# Mutations in a minibinder directed at arsenate reductase

Target, arsenate reductase (glutaredoxin) from Nitrospirales: MADILIYHKPTCSTCRQVIKLVEESGQPFTTINYYEKTFSKSTLKGLLKKAGIKSSEIIRKKEEIYKKLNLQDSEFTDDELLDILIKHPDLIQRPLVQKGDQVILARPPETVSKILN

Starting binder, 86 residues: NRLERFMSEEEVLRFLREARRRFRGDAIKAIDAVEEILMRRIGDEDISDDSVLKYLAEVIYREYYARGGGSREEAERFRRFYRSFQ

Predicted structure:
Amino acid sequence: MADILIYHKPTCSTCRQVIKLVEESGQPFTTINYYEKTFSKSTLKGLLKKAGIKSSEIIRKKEEIYKKLNLQDSEFTDDELLDILIKHPDLIQRPLVQKGDQVILARPPETVSKILN
Amino acid sequence: NRLERFMSEEEVLRFLREARRRFRGDAIKAIDAVEEILMRRIGDEDISDDSVLKYLAEVIYREYYARGGGSREEAERFRRFYRSFQ
């Protein structure tokens, strides 16, 4: 029905594994490198809402930028965190996989099966 | 490199050779197979998922393709792949 959209980072091994699983399913899909086609606030907010995930739950805490911004010692609203994520793609956990109104954070990769049928 | 405890350089090359035989010298499918194994060994360990491909590609290039491994076509294809994420 709707094409699958995979928001990914090309060098991310988890993303590569998810793309392989989707490709093997035979379903049509498009990859979106969110370092090249950056998220708008409305797009990311919509994806997170559909996935049932707060902004705080998609932050990559091992990234240097997380430490540099002192995010571990700060209190931010969900909206403020979203603004930070948009400015710093390294902070965004990936891949996000969308099929129609369904969105999942496919981590570990095999969870993408939930959206494939 | 922190990933060496999960898969030594010697193991990377051993798995690469096995994968190359399985995929008839397809360099990209071969590294994909080795990547899958390493990711499984890391599991939930706190390792950046960007570092896996970098480690494998560097070892494979340095220790196999730069030393004349594979056909010229295979090596050229791998070099283009490796360059694409430098």
């Amino acid at each position: 029905m709707a094409d699958i959209l995979i928001y990914h980072k090309p060098t991310c091994s988890t993303c590569r594994q998810v793309i392989k699983l989707v490709e093997e399913s035979g379903q049509p899909f498009t990859t979106i490198n969110y370092y090249e086609k950056t998220f708008s606030k409305s797009t990311l907010k919509g994806l997170l809402k559909k996935a049932g995930i707060k902004s705080s739950e998609i932050i990559r805490k091992k990234e240097e930028i997380y430490k540099k911004l002192n995010l571990q010692d700060s209190e931010f609203t969900d909206d403020e965190l979203l603004d930070i994520l948009i400015k710093h793609p390294d902070l965004i956990q990936r891949p996000l996989v969308q099929k129609g109104d369904q969105v999942i954070l496919a981590r570990p990769p095999e969870t993408v099966s939930k959206i494939l049928n | 490199n922190r990933l060496e405890r999960f898969m030594s350089e010697e193991e990377v090359l051993r798995f690469l050779r096995e994968a190359r035989r399985r995929f008839r010298g397809d360099a990209i499918k071969a590294i994909d197979a080795v990547e899958e194994i390493l990711m499984r060994r890391i599991g939930d360990e706190d390792i950046s998922d960007d570092s896996v491909l970098k480690y494998l590609a560097e070892v494979i290039y340095r220790e196999y393709y730069a030393r004349g491994g594979g056909s010229r076509e295979e090596a050229e294809r791998f070099r283009r792949f490796y360059r694409s994420f430098q």

The site on the target consisted largely of loops and was rich in basic residues, among them K9, R60, K62, R94 and R107, with the acidic E63 nearby. The loop bearing P10 and T11 led into a helix presenting S13, R16 and K20.

In the starting binder, helix 3 met this target helix through D32, E35 and M39, and loop residue D46 paired with target K62. In binder helix 4, D49 formed salt bridges with target R60, R94 and R107, and D50 with target K9 and R94. Binder L53 and F85 rested against target T11.

All structures were computer models, and all effects on binding were predicted from them rather than measured. Each step mutated the baseline, the best design up to that point, and was compared with it.

## Step 1: E35V and E36R

Following E35V and E36R in helix 3, predicted binding to the target was greatly reduced. Binder E35 had formed a hydrogen bond with target S13 and a salt bridge with R16, while binder E36 only grazed target Q17. The variant could not be placed reliably. Removing two acids and adding an arginine probably suited the basic surface poorly, although the two effects were not separated. The starting design remained the baseline.

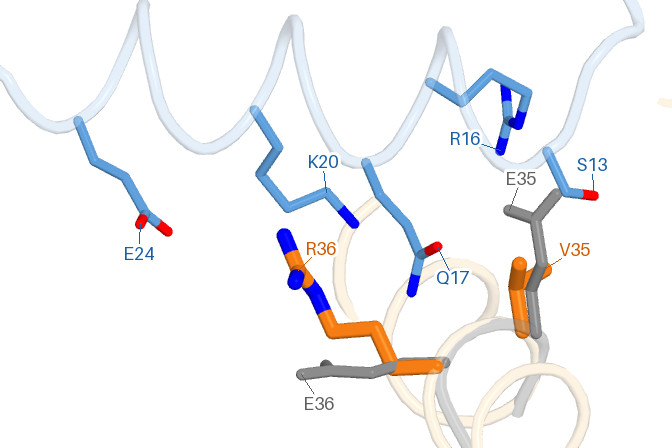
E35V and E36R overlaid on the earlier pose, with old side chains in gray, new ones in orange, and target S13, R16, Q17, K20 and E24 in blue. Throughout, dashed lines are the polar contacts of just the one model drawn; the text counts only contacts that most of the models share.

## Step 2: A27P and I42V

It would seem that A27P and I42V, both in helix 3, left predicted affinity higher. Neither position held a consistent target contact before or after, but the binder shifted. Binder I28 came against target R16, E45 gained a backbone hydrogen bond to target K62, and D46 paired with target K67. Binder E35 lost its packing against target S13 and R16, along with its salt bridge to R16. The benefit was presumably indirect and could not be assigned to either mutation. Both were carried forward.

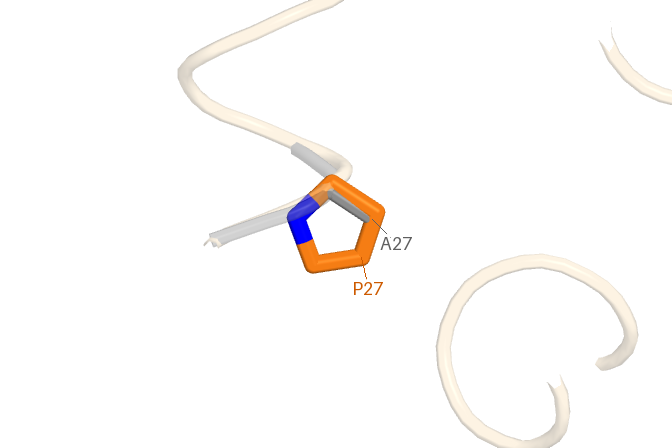
A27P, with the old binder overlaid on the new pose and no target residue near enough to draw.

## Step 3: L53M

For the L53M variant, binding was expected to be much stronger than the baseline's. Leucine and methionine at this helix 4 position both made only glancing contact with target T11 and R16. Elsewhere, binder F81 moved from target R16 onto T11, and binder D50 approached the like-charged target D90. The flexible methionine may have let F81 settle differently, though the contacts did not account for so large a gain. M53 was retained.

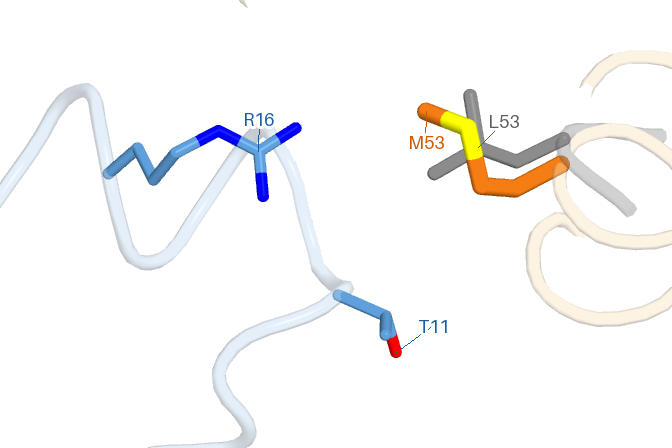
L53M beside target T11 and R16.

## Step 4: R62E

Following R62E in helix 4, modelled binding was reduced. Neither side chain engaged the target consistently, so the contacts offered no explanation. Reversing the charge may have disturbed interactions within the binder, and R62 was kept.

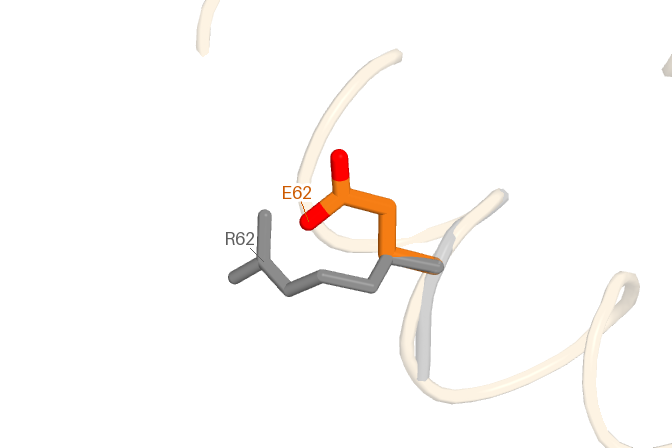
R62E, with no target residue within drawing range.

## Step 5: S84V

It would seem that S84V in helix 5 left computed affinity far lower. The serine had brushed target T11, whereas valine made no lasting contact. Binder Y82 replaced F85 against T11, and binder S48 lost its packing against target K62. Valine branches close to the backbone and may have altered how the helix sat without adding a contact of its own. The mutation was discarded.

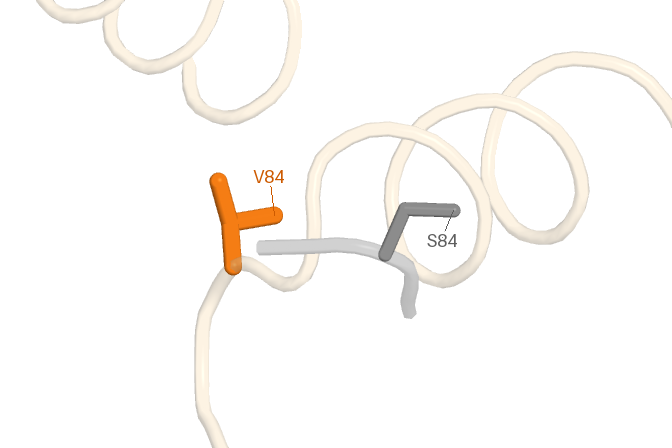
S84V, with the old binder superposed on the new pose and no target residue close enough to show.

## Step 6: S51E and F81R

For the variant with S51E and F81R, binding was expected to be much weaker than the baseline's. Binder S51 in helix 4 had no regular partner on the target, but F81 in helix 5 had lain against target T11. No dependable binding mode emerged for the variant. Exchanging an aromatic ring for a positive charge near target R16 was a plausible cause, though S51E may have contributed. Neither was kept.

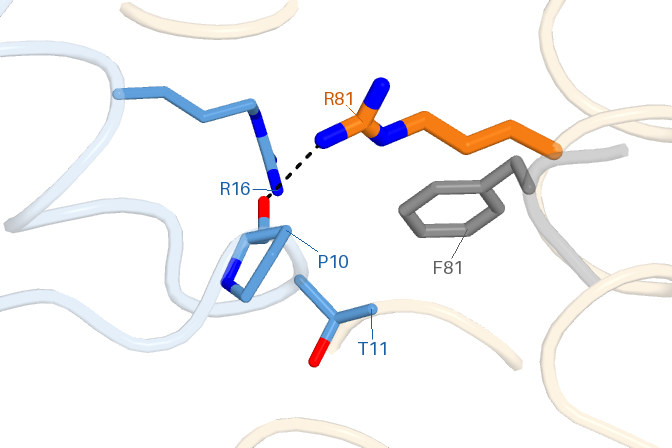
F81R with target P10, T11 and R16.

## Step 7: M53T

Following M53T, predicted binding was reduced. Threonine kept the light contact with target T11 but lost that with R16. Leucine had reached both and had also fared worse than methionine, so reach alone seemed insufficient, and an unbranched, flexible chain may have fitted best. M53 stayed in the baseline.

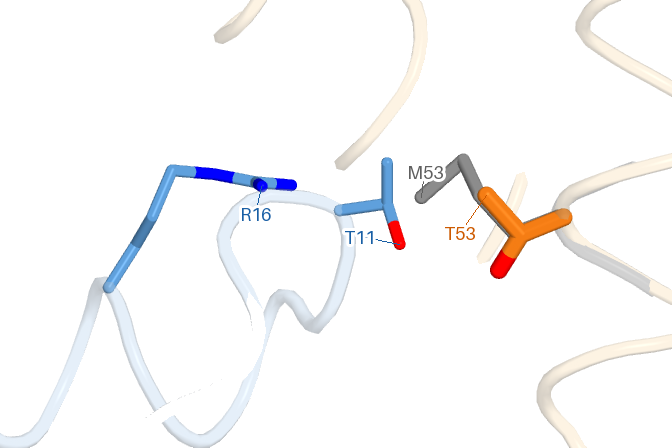
M53T next to target T11 and R16.

## Step 8: G43Y

It would seem that G43Y left predicted affinity about where it was. Glycine and tyrosine in this binder loop each only skimmed target K62. The ring gained no new partner, suggesting a peripheral position with room to spare. The baseline kept G43.

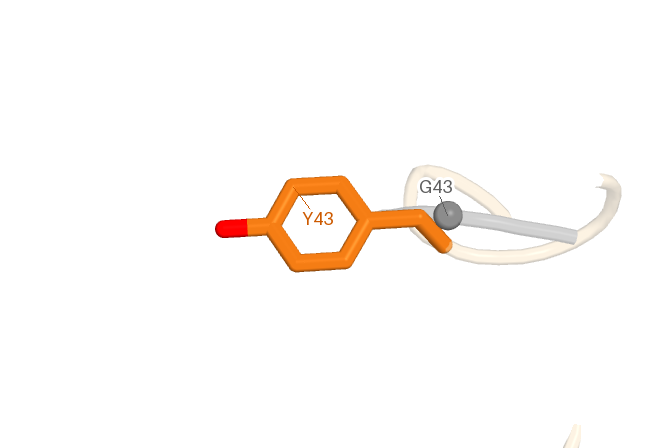
G43Y, with no target residue near enough to appear.

## Step 9: D50E and F85I

For the variant with D50E and F85I, binding was expected to be much weaker than the baseline's. Binder D50 had formed salt bridges with target K9, R60 and R94. Glutamate kept only the bridge to K9 and remained near the acidic target E63 and D90. Isoleucine preserved the packing of F85 against target T11. Binder S48 also lost its hydrogen bond to target E63, and binder K29 approached the like-charged target K20. The longer acid probably fitted the basic cluster less well, but a cost from F85I could not be excluded. Both were dropped.

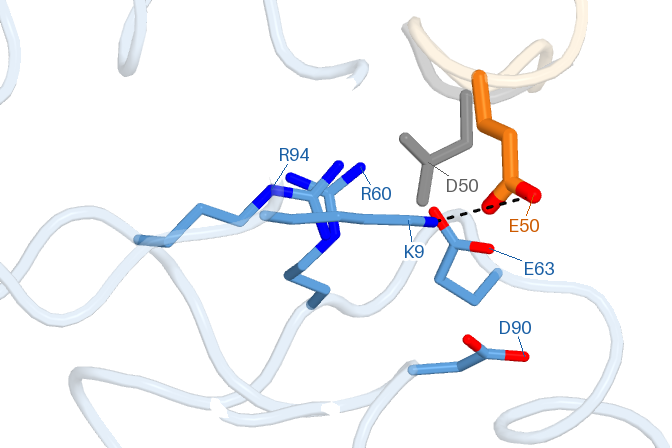
D50E among target K9, R60, E63, D90 and R94.

## Step 10: S84L

Following S84L, computed binding was enhanced. Where serine had scarcely reached target T11, leucine packed against both P10 and T11. The proline ring and threonine methyl group offered a small nonpolar patch in a charged site. Given the result with valine, hydrophobicity alone was apparently not enough, and leucine's greater reach and better fit to a helix were likely advantages. L84 joined the baseline.

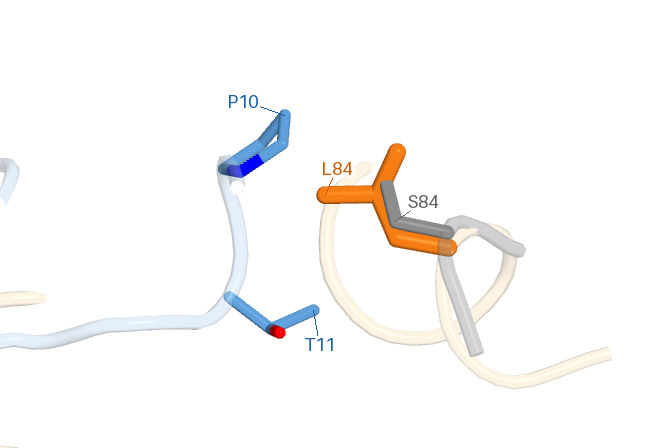
S84L with target P10 and T11.

## Step 11: D32E and D50A

It would seem that D32E and D50A left modelled affinity far lower. Binder D32 in helix 3 had rested on target S13 and paired with R16, while binder D50 had bridged target K9, R60 and R94. The variant's position on the target was uncertain. Alanine could form none of those salt bridges, making it a likely cause, although its effect was not separated from that of D32E. Both aspartates were retained.

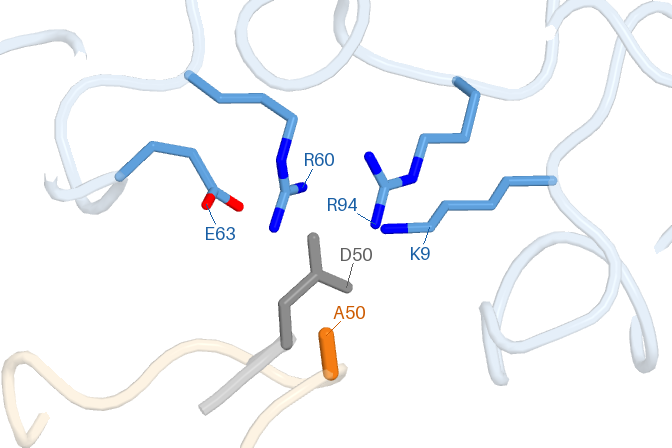
D50A with target K9, R60, E63 and R94.

## Step 12: F81G

For the F81G variant, binding was expected to be much weaker than the baseline's. The ring that had covered target T11 was gone, and the binder no longer adopted a well-defined pose. This single mutation showed the importance of F81 more directly than step 6 had. Lost packing could explain both results, and glycine may also have loosened helix 5. The baseline was unchanged.

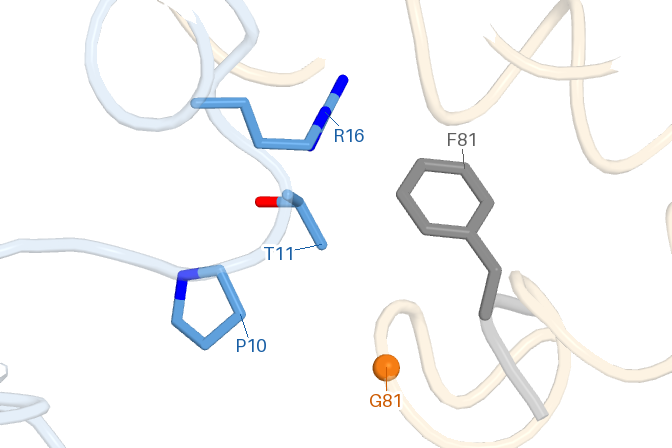
F81G overlaid on the earlier pose, with target P10, T11 and R16.

## Step 13: F85S

Following F85S, predicted binding was reduced. Serine lost the contact with target T11, and neighbouring binder L84 came away from P10 and T11. Binder D32 also lost its packing against target S13. New contacts formed from binder F81, Y82 and R83 to target P10, T11 and E36, respectively, the last a salt bridge, but apparently did not compensate. F85 seemed to help orient helix 5, and it was kept.

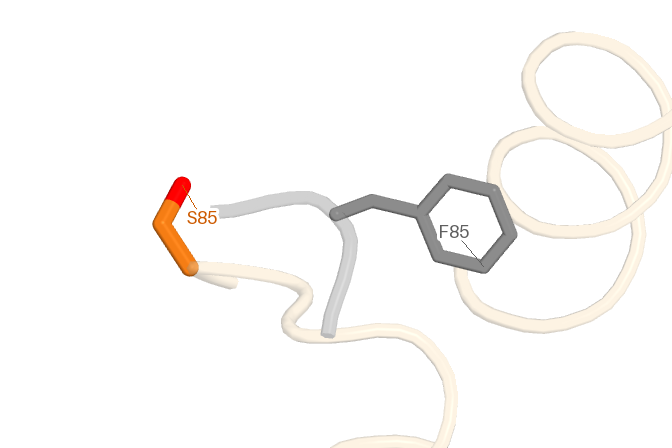
F85S, with the old binder overlaid on the new pose and no target residue in drawing range.

## Step 14: E35A and L84R

It would seem that E35A and L84R left computed affinity lower. Alanine removed the hydrogen bond from binder E35 to target S13. Arginine still lay against target P10 and T11, presumably through its aliphatic stem, and added a salt bridge to target E36. The lost hydrogen bond, the cost of partly burying a charge, or both may have outweighed that bridge. Neither mutation was adopted.

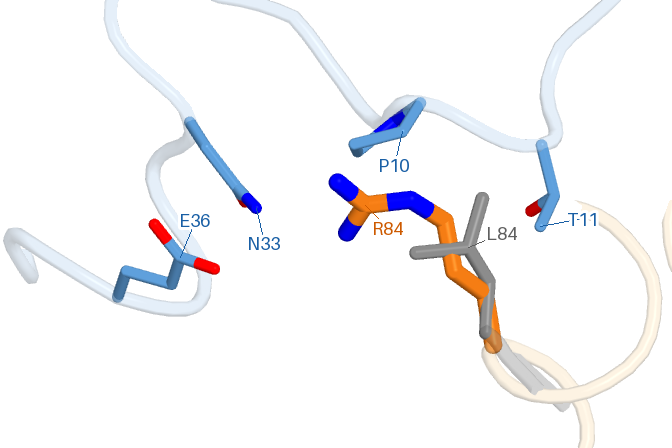
L84R with target P10, T11, N33 and E36.

## Step 15: D50E and L84T

For the variant with D50E and L84T, binding was expected to be much weaker than the baseline's. Glutamate kept salt bridges to target K9 and R94 but lost R60. Threonine gave up target P10 and only grazed T11. Binder F81 also left T11, and binder S48 again lost its hydrogen bond to target E63. These changes echoed steps 5 and 9, suggesting that both mutations were unfavorable, in unknown proportions. Both were discarded.

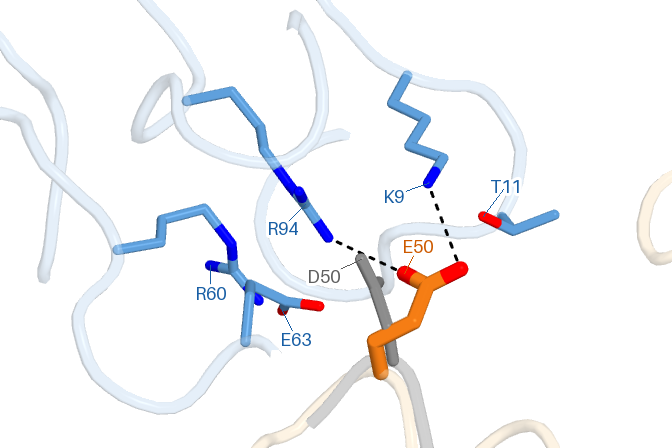
D50E with target K9, T11, R60, E63 and R94.

## Step 16: F85N

Following F85N, modelled binding was reduced. Like serine in step 13, asparagine did not maintain the contact that phenylalanine had made with target T11. Binder L84 again left target P10 and T11, and binder D32 lost its packing against target S13, while binder F81 and Y82 came against target P10 and T11, respectively. The similar response to two small polar residues suggested that a bulky nonpolar side chain here helped hold L84 on the patch. The baseline kept F85.

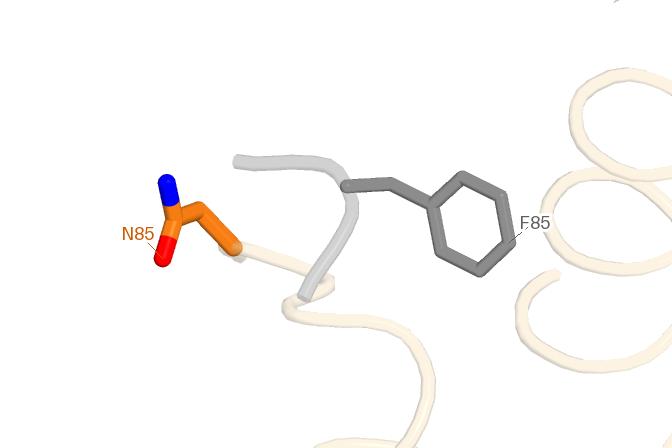
F85N, with the old binder superposed on the new pose and no target residue near enough to draw.

## The design carrying A27P, I42V, L53M and S84L

The best design overall came from step 10 and was predicted to bind far better than the starting binder, with a confidently modelled interface.

Final binder: NRLERFMSEEEVLRFLREARRRFRGDPIKAIDAVEEILMRRVGDEDISDDSVMKYLAEVIYREYYARGGGSREEAERFRRFYRLFQ

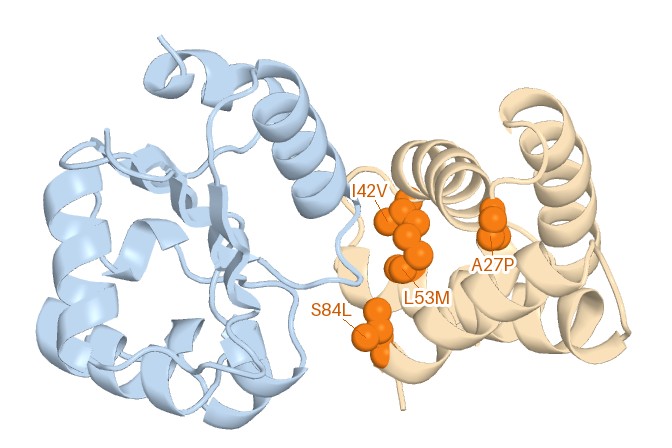
The final complex, with the target in pale blue, the binder in pale orange, and the side chains changed by A27P, I42V, L53M and S84L as orange spheres.

## What the predictions favored

The predictions favored short acids facing the target's basic cluster. Binder D49 and D50 both paired with target R60 and R94, and D50 also with K9. Every variant that lengthened or removed the acid at position 50 fared much worse, although each carried a second mutation, and D49 was never varied. In the preceding binder loop, E45, D46 and S48 engaged target K62, E63 and K67. Against target S13 and R16, the favored design used the nonpolar I28 and the acids D32 and E35.

The target's P10 and T11 patch favored large nonpolar side chains from binder helix 5, namely phenylalanine at 81 and 85 and leucine at 84. Methionine was preferred to leucine or threonine at binder position 53, and P27 with V42 helped as a pair without steady contacts of their own.

The changes to avoid, by these predictions, were loss of the interface acids, glycine at binder position 81, small polar residues at 85, and short β-branched residues at 84. Charge reversal at binder R62 was also unfavorable, so a position without direct contacts was not necessarily free to change.